Scientist: The binder covers a largely helical surface of a MerR family transcriptional regulator from Calditrichota, where hydrophobic patches lie among charged side chains.

The target sequence is MKGQFFMDEIVRVTMNIDQAELLKVREVCELLSISPHTLRYWEKEFEGYLNPYRSKGGHRLYDDHNIRKLLEIRFLLKEELYSINGAKNRLNISARNR

Our starting design, an 89-residue minibinder, is DEFRKFKRSLRVAVIEFEFGLKQGNIAEALSKLRRIYEKYSKKFGGSDNEDDRRLFRALEKLLEVAEEEEEENKKKKKEEEEEEERRRR

The predicted pose of the binder on its target:
């Protein structure tokens, strides 16, 4: 099955990569092709959904979970062309602990 | 460290590929995997370091599978367009 082939190859790659490393703002922006202004704006607008970690110095740090959420936000805003509020509704963010 | 940059780039690209599979569109992720391959192939493709070679070979296999999938998607889309054209006539 093609789905199994992709899964096998993804697992093979991830077994060779240290996924515990947290990424800094600059690295995230470069790797996802978004500006630091855009990332900061999304963190404010999607507060409670997008929750990066903080270093001792107060710098934002991103794990794989954060990256997946950024990809969801980017997809909704840039490819599906949702408004900010539309994207929040799609992600069910405006509902408190539903 | 160039190997660390390679791992970081590939890590994020794999997450993007996984996301693209779920959305049914891997074109963007495939383009990124190609760029990573081109950027790092000279340094890590023939490296004496086993960890370097292992990670690069894993990228090669993933890229091979992704390329085949994209070719099949193009075939399906072309067949659908030809079938639609026949129905219009």
């Amino acid at each position: 099955m093609k789905g199994q082939f992709f899964m096998d190859e993804i697992v093979r790659v991830t077994m060779n990569i240290d996924q515990a490393e947290l990424l800094k703002v600059r690295e995230v922006c470069e790797l996802l092709s978004i500006s630091p202004h855009t990332l900061r704006y999304w963190e404010k607008e999607f507060e409670g959904y997008l929750n990066p970690y903080r270093s001792k110095g107060g710098h934002r740090l991103y794990d794989d979970h954060n990256i997946r959420k950024l990809l969801e936000i980017r997809f909704l805003l840039k490819e599906e062309l949702y408004s900010i509020n539309g994207a929040k509704n799609r992600l069910n963010i405006s509902a408190r602990n539903r | 460290d160039e190997f660390r940059k390679f791992k970081r780039s590939l890590r994020v690209a794999v997450i993007e590929f996984e996301f693209g599979l779920k959305q049914g569109n891997i074109a963007e992720a495939l383009s990124k995997l190609r760029r990573i391959y081109e950027k790092y192939s000279k340094k890590f493709g023939g490296s004496d370091n086993e960890d370097d070679r292992r990670l690069f070979r894993a990228l090669e296999k993933l890229l091979e599978v992704a390329e085949e999938e994209e070719e099949e998607n193009k075939k399906k889309k072309k067949e659908e367009e030809e079938e639609e054209e026949r129905r219009r006539r």

What are we judging by?

Colleague: Structures and outcomes alike are computed, not measured. Edits always change the binder, and the residues named as its contacts belong to the target.

Scientist: Take p.Glu18Leu + p.Leu59Val + p.Lys61Asp + p.Val65Ile. Binder Glu18 pairs with target Arg68, Leu59 grazes Val13, Lys61 grazes Glu9, and Val65 rests on Phe6.

Colleague: The modelled interface deteriorates sharply, and no reliable pose emerges. Removing a salt bridge and putting an acid near target Glu9 could both contribute.

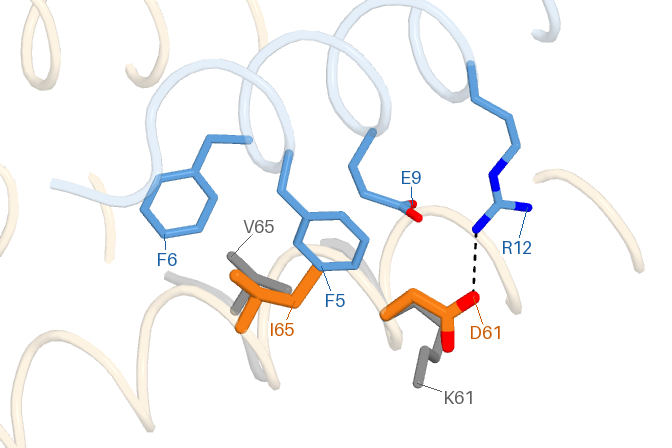
Binder edits p.Val65Ile + p.Lys61Asp near target Phe6 and Glu9, with old side chains gray, new ones orange and target residues blue. In every panel, a dashed line is a polar contact in that particular model; the discussion ignores those that don't recur across predictions.

Scientist: What about p.Val12Ile + p.Leu55Arg + p.Lys61Pro? Val12 touches target Leu31, Leu55 touches Asn16, and Lys61 skims Glu9.

Colleague: It deteriorates greatly. Ile12 adds target Ile67, but Arg55 and Pro61 make no lasting contact. Proline may disrupt the binder's third helix.

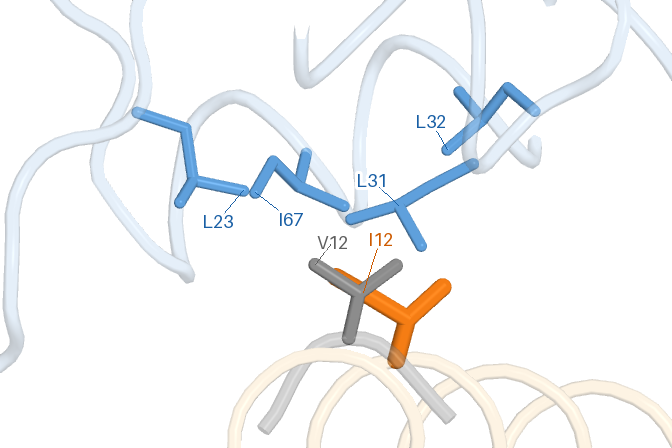
Edit p.Val12Ile beside target Leu31 and Ile67.

Scientist: And p.Glu18Lys + p.Phe19Trp + p.Val65Met + p.Glu69Phe? Glu18 bridges to target Arg68, Phe19 covers Leu71, Glu72 and Phe75, and Val65 and Glu69 touch Phe6, with Glu69 also pairing with Lys2.

Colleague: This candidate's modelled interface is far worse. Lys18 and Met65 reach target Ile10, but both salt bridges go and Trp19 loses Leu71. The added packing apparently cannot compensate.

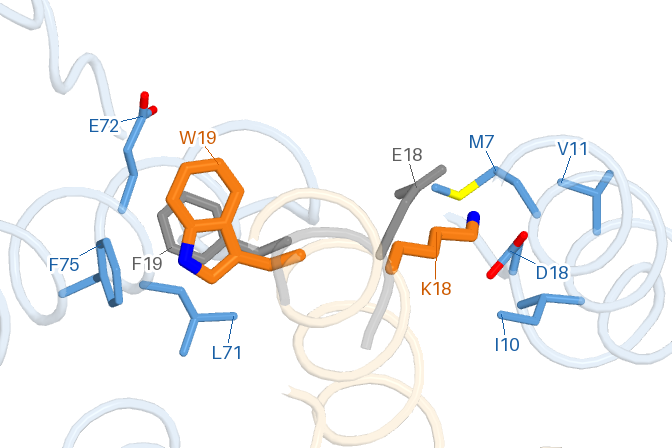
Edits p.Phe19Trp + p.Glu18Lys with target Ile10, Leu71 and Phe75.

Scientist: Consider p.Ile15Leu + p.Gln23His, in the first helix. Ile15 lies against target Asp64 and Ile67, and Gln23 against Phe75.

Colleague: The modelled interface improves, making this the parent sequence. Leu15 adds target Arg68, while His23 keeps Phe75. Leucine's branching may fit better, though either edit could be responsible.

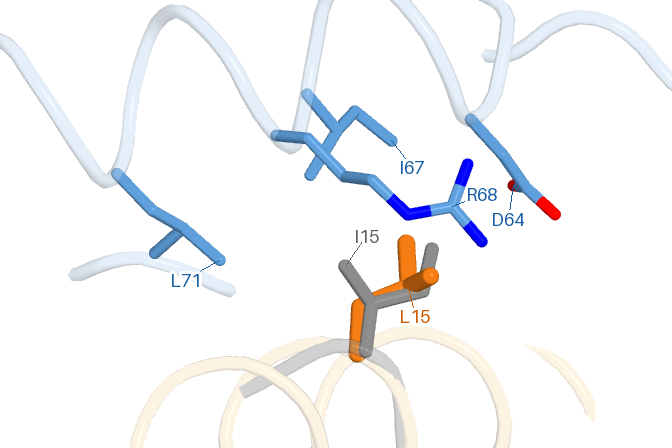
Edit p.Ile15Leu beside target Asp64, Ile67 and Arg68.

Scientist: How does p.Glu18Arg + p.Lys22Leu fare? Glu18 pairs with target Arg68, while Lys22 has no stable partner.

Colleague: The deterioration is large. Arg18 touches target Ile10 but sits near Arg68, probably replacing attraction with repulsion. Leu22 finds no partner either.

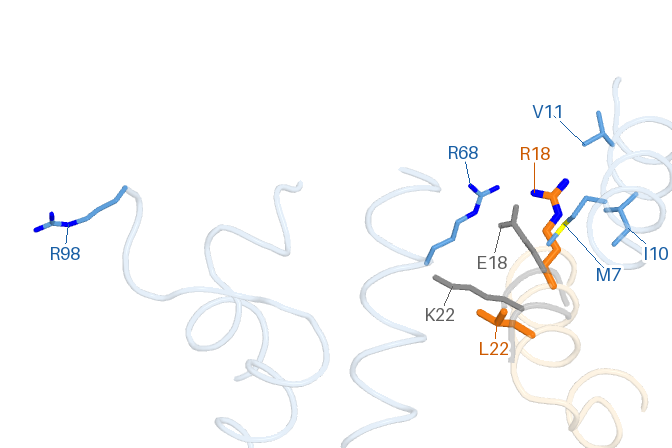
Edits p.Glu18Arg + p.Lys22Leu near target Ile10 and Arg68.

Scientist: Next is p.Arg8Ile + p.Phe17Asn + p.Lys32Tyr + p.Arg54Leu. Arg8 pairs with target Glu21 and Glu27, Phe17 covers Phe6 and Ile10, Lys32 hydrogen-bonds to Leu31's backbone, and Arg54 touches Asn16.

Colleague: The modelled interface deteriorates severely, leaving the pose uncertain. Polar asparagine may suit that hydrophobic patch poorly, but the causes cannot be separated.

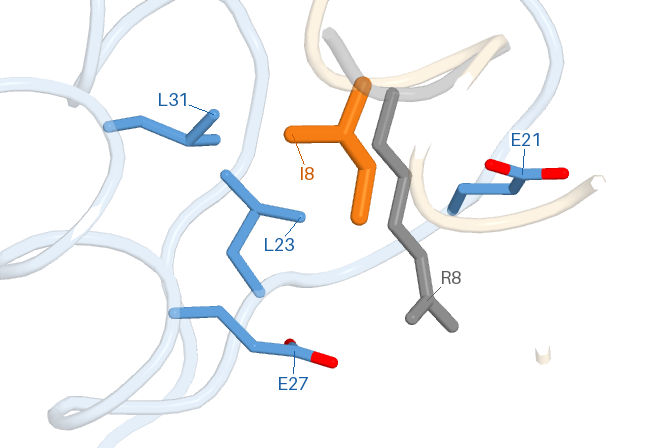
Edit p.Arg8Ile near target Glu21 and Glu27.

Scientist: What of p.Arg11His + p.Glu16Lys + p.Leu62Ala? Arg11 bonds to target Asp64 and the backbone of Gln19 and Glu21, Glu16 pairs with Arg74, and Leu62 touches Val13.

Colleague: It deteriorates markedly. The pose shifts: His11 keeps only target Asp64, Lys16 turns to Leu31, and Ala62 meets Met7. Losing both salt bridges plausibly matters.

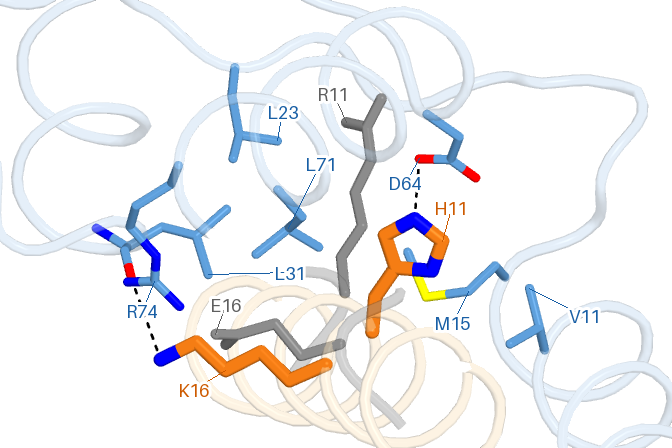
Edits p.Arg11His + p.Glu16Lys with target Leu31, Asp64 and Arg74.

Scientist: Then p.Arg8Ala + p.Leu21Lys + p.Glu28Asp? Arg8 pairs with target Glu21 and Glu27, Leu21 touches Phe6, and Glu28 sits near the like-charged Glu79.

Colleague: The modelled interface is essentially unchanged, so the parent sequence stays. Ala8 gives up its bridges, Lys21 meets target Met7, and Asp28 remains near Glu79. Binder Arg4 picks up Glu27, perhaps compensating.

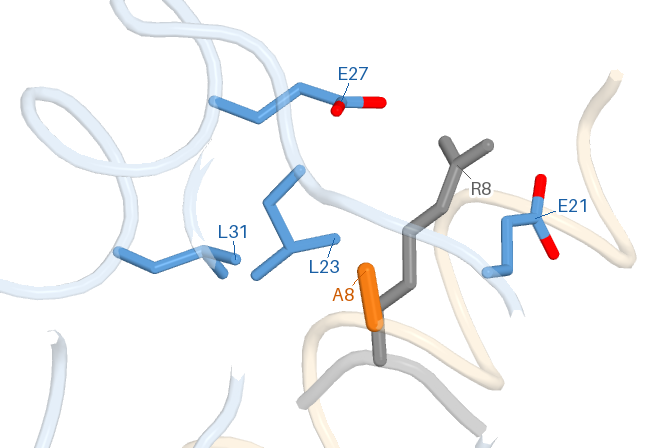
Edit p.Arg8Ala near target Glu21 and Glu27.

Scientist: And p.Arg8Ala + p.Ser9Asp + p.Leu21Lys + p.Glu69Asp? Arg8 and Leu21 start as before, Ser9 brushes target Leu31, and Glu69 touches Phe6.

Colleague: Here it deteriorates heavily. The pose moves, Lys21 and Asp69 lose contact, and Asp9 presses on target Leu31. With two edits just tolerated, suspicion falls on the aspartates, particularly the charge against leucine.

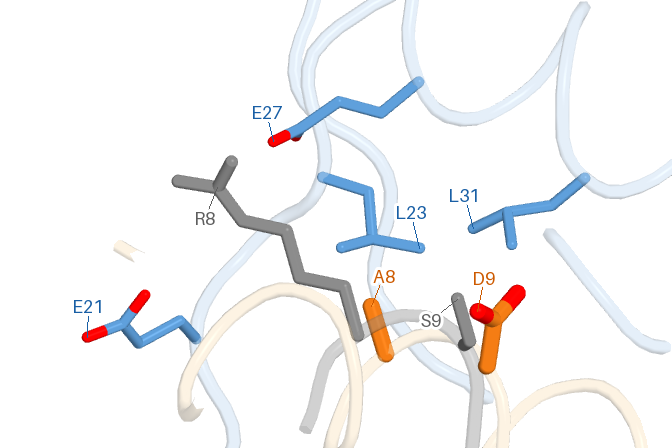
Edits p.Arg8Ala + p.Ser9Asp near target Glu27 and Leu31.

Scientist: What about p.Glu28Gln + p.Glu69Asp? Glu28 neighbours target Glu79, and Glu69 touches Phe6.

Colleague: The modelled interface holds about level, and neither edit is kept. Gln28 removes a like-charge pairing without evident benefit. Asp69 retains target Phe6, which points further toward Asp9 as the previous candidate's problem, without proving it.

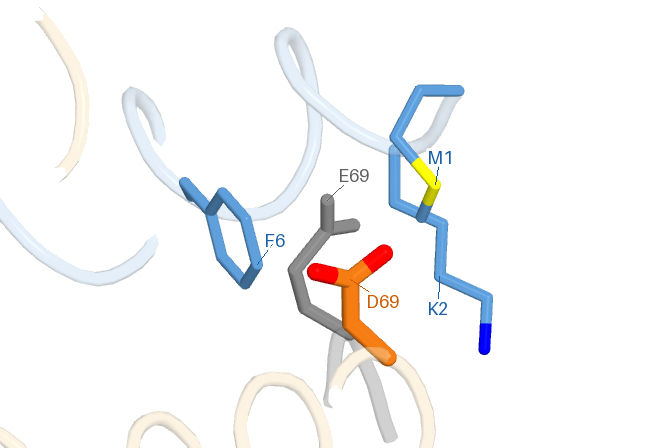
Edit p.Glu69Asp near target Lys2 and Phe6.

Scientist: Take p.Leu15Gln + p.Lys22Tyr + p.Val65Thr. Leu15 contacts target Asp64, Ile67 and Arg68, Lys22 is free, and Val65 contacts Phe5, Phe6 and Glu9.

Colleague: A steep deterioration follows, with no dependable pose. Two hydrophobic contact residues turn polar, likely a poor match for target Ile67 and Phe6.

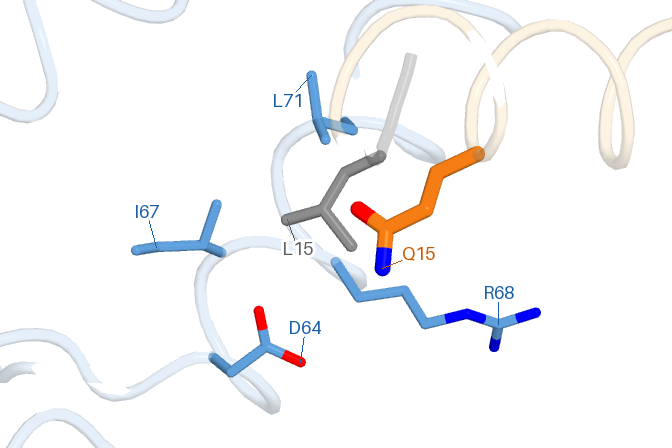
Edit p.Leu15Gln beside target Asp64, Ile67 and Arg68.

Scientist: How about p.Arg11Asn + p.Phe19Tyr + p.Leu21Met? Arg11 holds target Asp64 and the loop around Gln19, Phe19 covers Leu71, Glu72 and Phe75, and Leu21 touches Phe6.

Colleague: The modelled interface deteriorates badly, and the binder's placement is unresolved. Short, neutral asparagine probably cannot reproduce arginine's network, although the other edits may contribute.

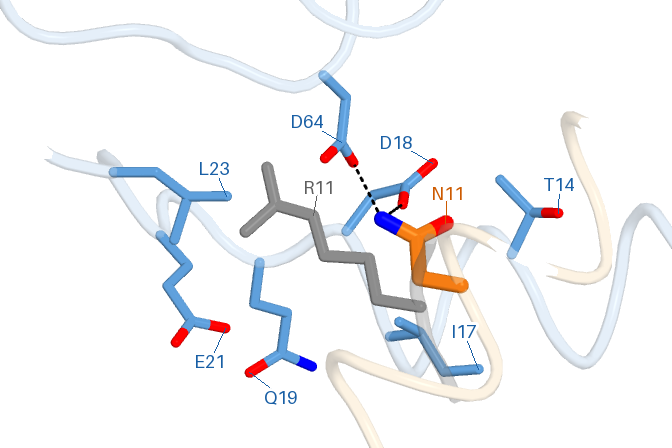
Edit p.Arg11Asn near target Gln19, Glu21 and Asp64.

Scientist: Consider p.Phe19Val + p.Arg54Glu + p.Leu55Trp + p.Lys61Met. Phe19 covers that same patch, Arg54 and Leu55 touch target Asn16, and Lys61 touches Glu9.

Colleague: The modelled interface improves, and these edits enter the parent sequence. In a shifted pose, Val19 keeps target Leu71 and Phe75. Glu54 pairs with Arg12 despite nearby Glu9, Trp55 covers Val13 and Thr14, and Met61 spans Phe6, Glu9 and Ile10. Broader third-helix packing may explain the gain, but no edit is isolated.

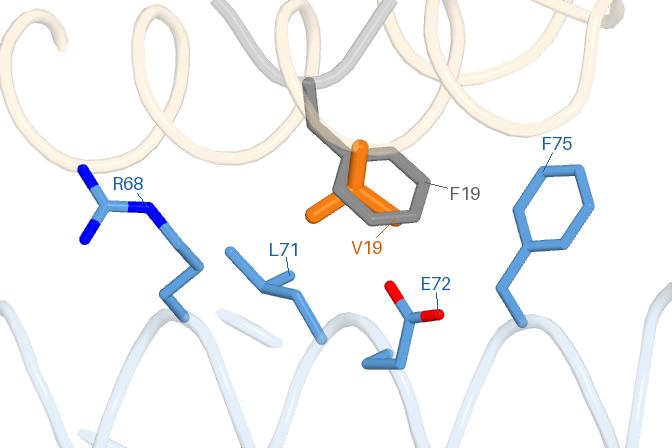
Edit p.Phe19Val beside target Leu71 and Phe75.

Scientist: And p.Leu10Glu + p.Val19Thr + p.Leu62Glu? Leu10 now touches target Thr14, Val19 touches Leu71 and Phe75, and Leu62 touches Ile10.

Colleague: It deteriorates drastically, and no pose is trustworthy. Burying charged or polar groups where hydrophobic ones sat is probably costly.

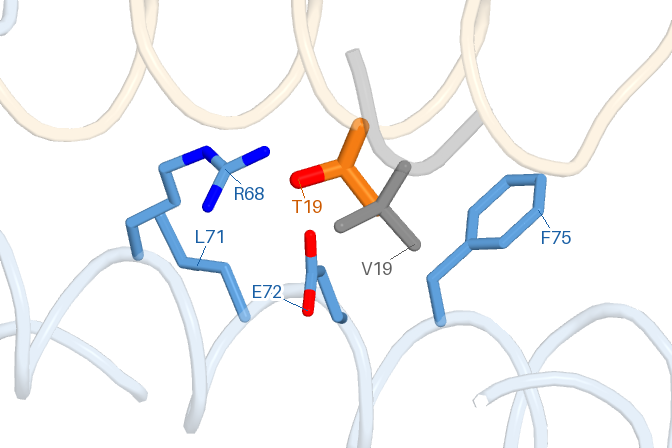
Edit p.Val19Thr beside target Leu71 and Phe75.

Scientist: What does p.Arg4Gln + p.Leu62Ile do? Arg4 pairs with target Glu21, and Leu62 rests on Ile10.

Colleague: The modelled interface deteriorates, though not drastically. Gln4 hydrogen-bonds to target Glu21 and Ile62 adds Met7, but binder Leu10 and Arg11 lose Thr14. That loss, or the missing salt bridge, may be responsible.

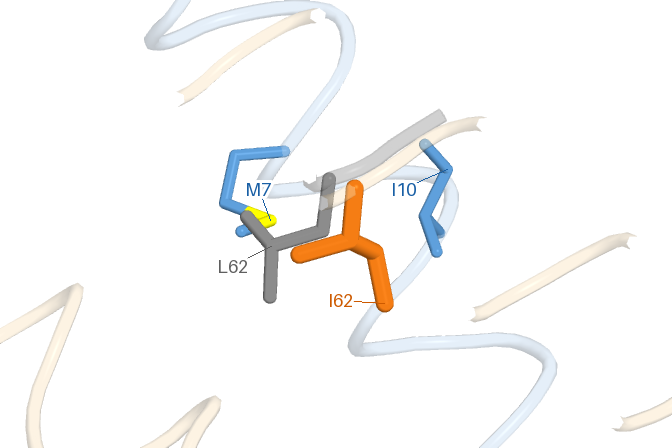
Edit p.Leu62Ile beside target Met7 and Ile10.

Scientist: Then p.Arg11Met + p.Leu15Phe? Arg11 bonds to target Asp64 and Thr14's backbone, while Leu15 sits among Met15, Asp64 and Ile67.

Colleague: A large deterioration results. Met11 has no persistent contact, and Phe15 moves to target Arg68 and Leu71. Methionine cannot supply arginine's polar bonds, and the ring may be too bulky for leucine's place.

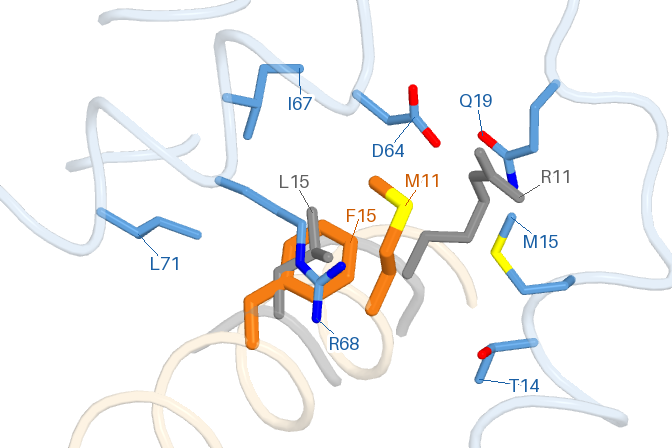
Edits p.Leu15Phe + p.Arg11Met with target Thr14, Asp64, Arg68 and Leu71.

Scientist: What about p.Asp1Ser + p.Lys22Glu + p.Lys32Phe? Asp1 is free, Lys22 now pairs with target Glu72, and Lys32 hydrogen-bonds to Leu31's backbone.

Colleague: The modelled interface improves, and all three edits are kept. Ser1 stays free and Phe32 only brushes target Leu31. Glu22 pairs with Arg68, though near Glu72, while binder His23 gains a hydrogen bond to Glu80 and Arg11 one to Gln19's backbone. These polar links may account for the gain.

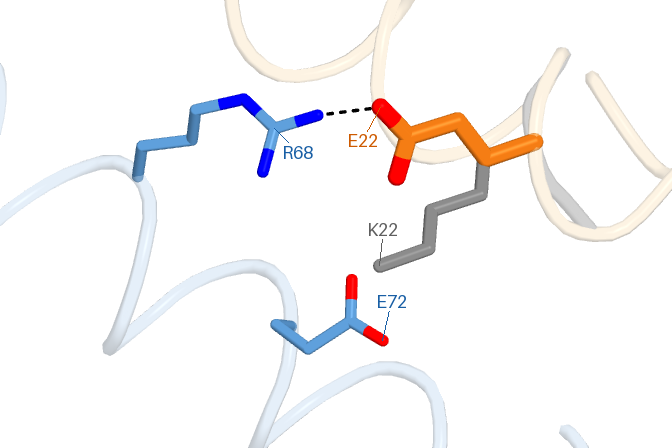
Edit p.Lys22Glu near target Arg68 and Glu72.

Scientist: Which design is best overall?

Colleague: That one, whose modelled interface is confident and far better than the start's. Its sequence is SEFRKFKRSLRVAVLEFEVGLEHGNIAEALSFLRRIYEKYSKKFGGSDNEDDREWFRALEMLLEVAEEEEEENKKKKKEEEEEEERRRR

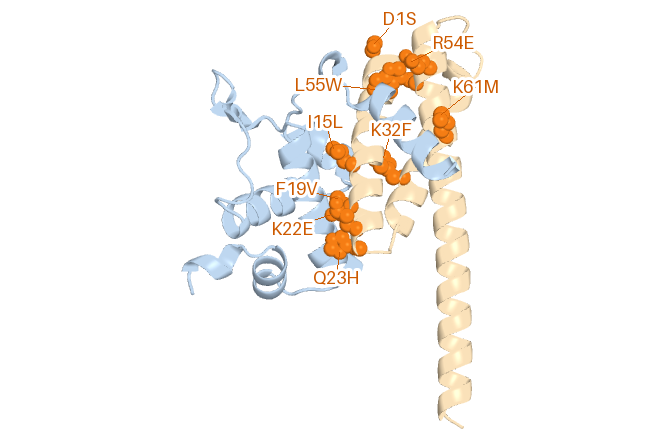
The final complex, with target pale blue, binder pale orange and side chains that differ from the start as orange spheres.

Scientist: So what does this target want from a binder?

Colleague: The predictions favor two helices of hydrophobic packing edged by matched charges, though grouped edits leave individual credit uncertain. On the binder's first helix, that means leucine at 15 against target Met15 and Ile67, valine at 19 against Leu71 and Phe75, and histidine at 23 reaching Phe75 and Glu80. On the third, Trp55, Met61, Leu62 and Val65 cover the target's stretch from Phe6 to Thr14.

For charges, they favor binder Arg11 at target Asp64 and the nearby backbone, Arg4 at Glu21, and glutamates at 16, 22 and 54 facing Arg74, Arg68 and Arg12. Binder positions 8 and 28 look more forgiving. They argue against replacing Arg11, placing a positive charge at 18 near target Arg68, putting proline in the third helix, or making the packing residues at 10, 15, 17, 19, 62 and 65 polar.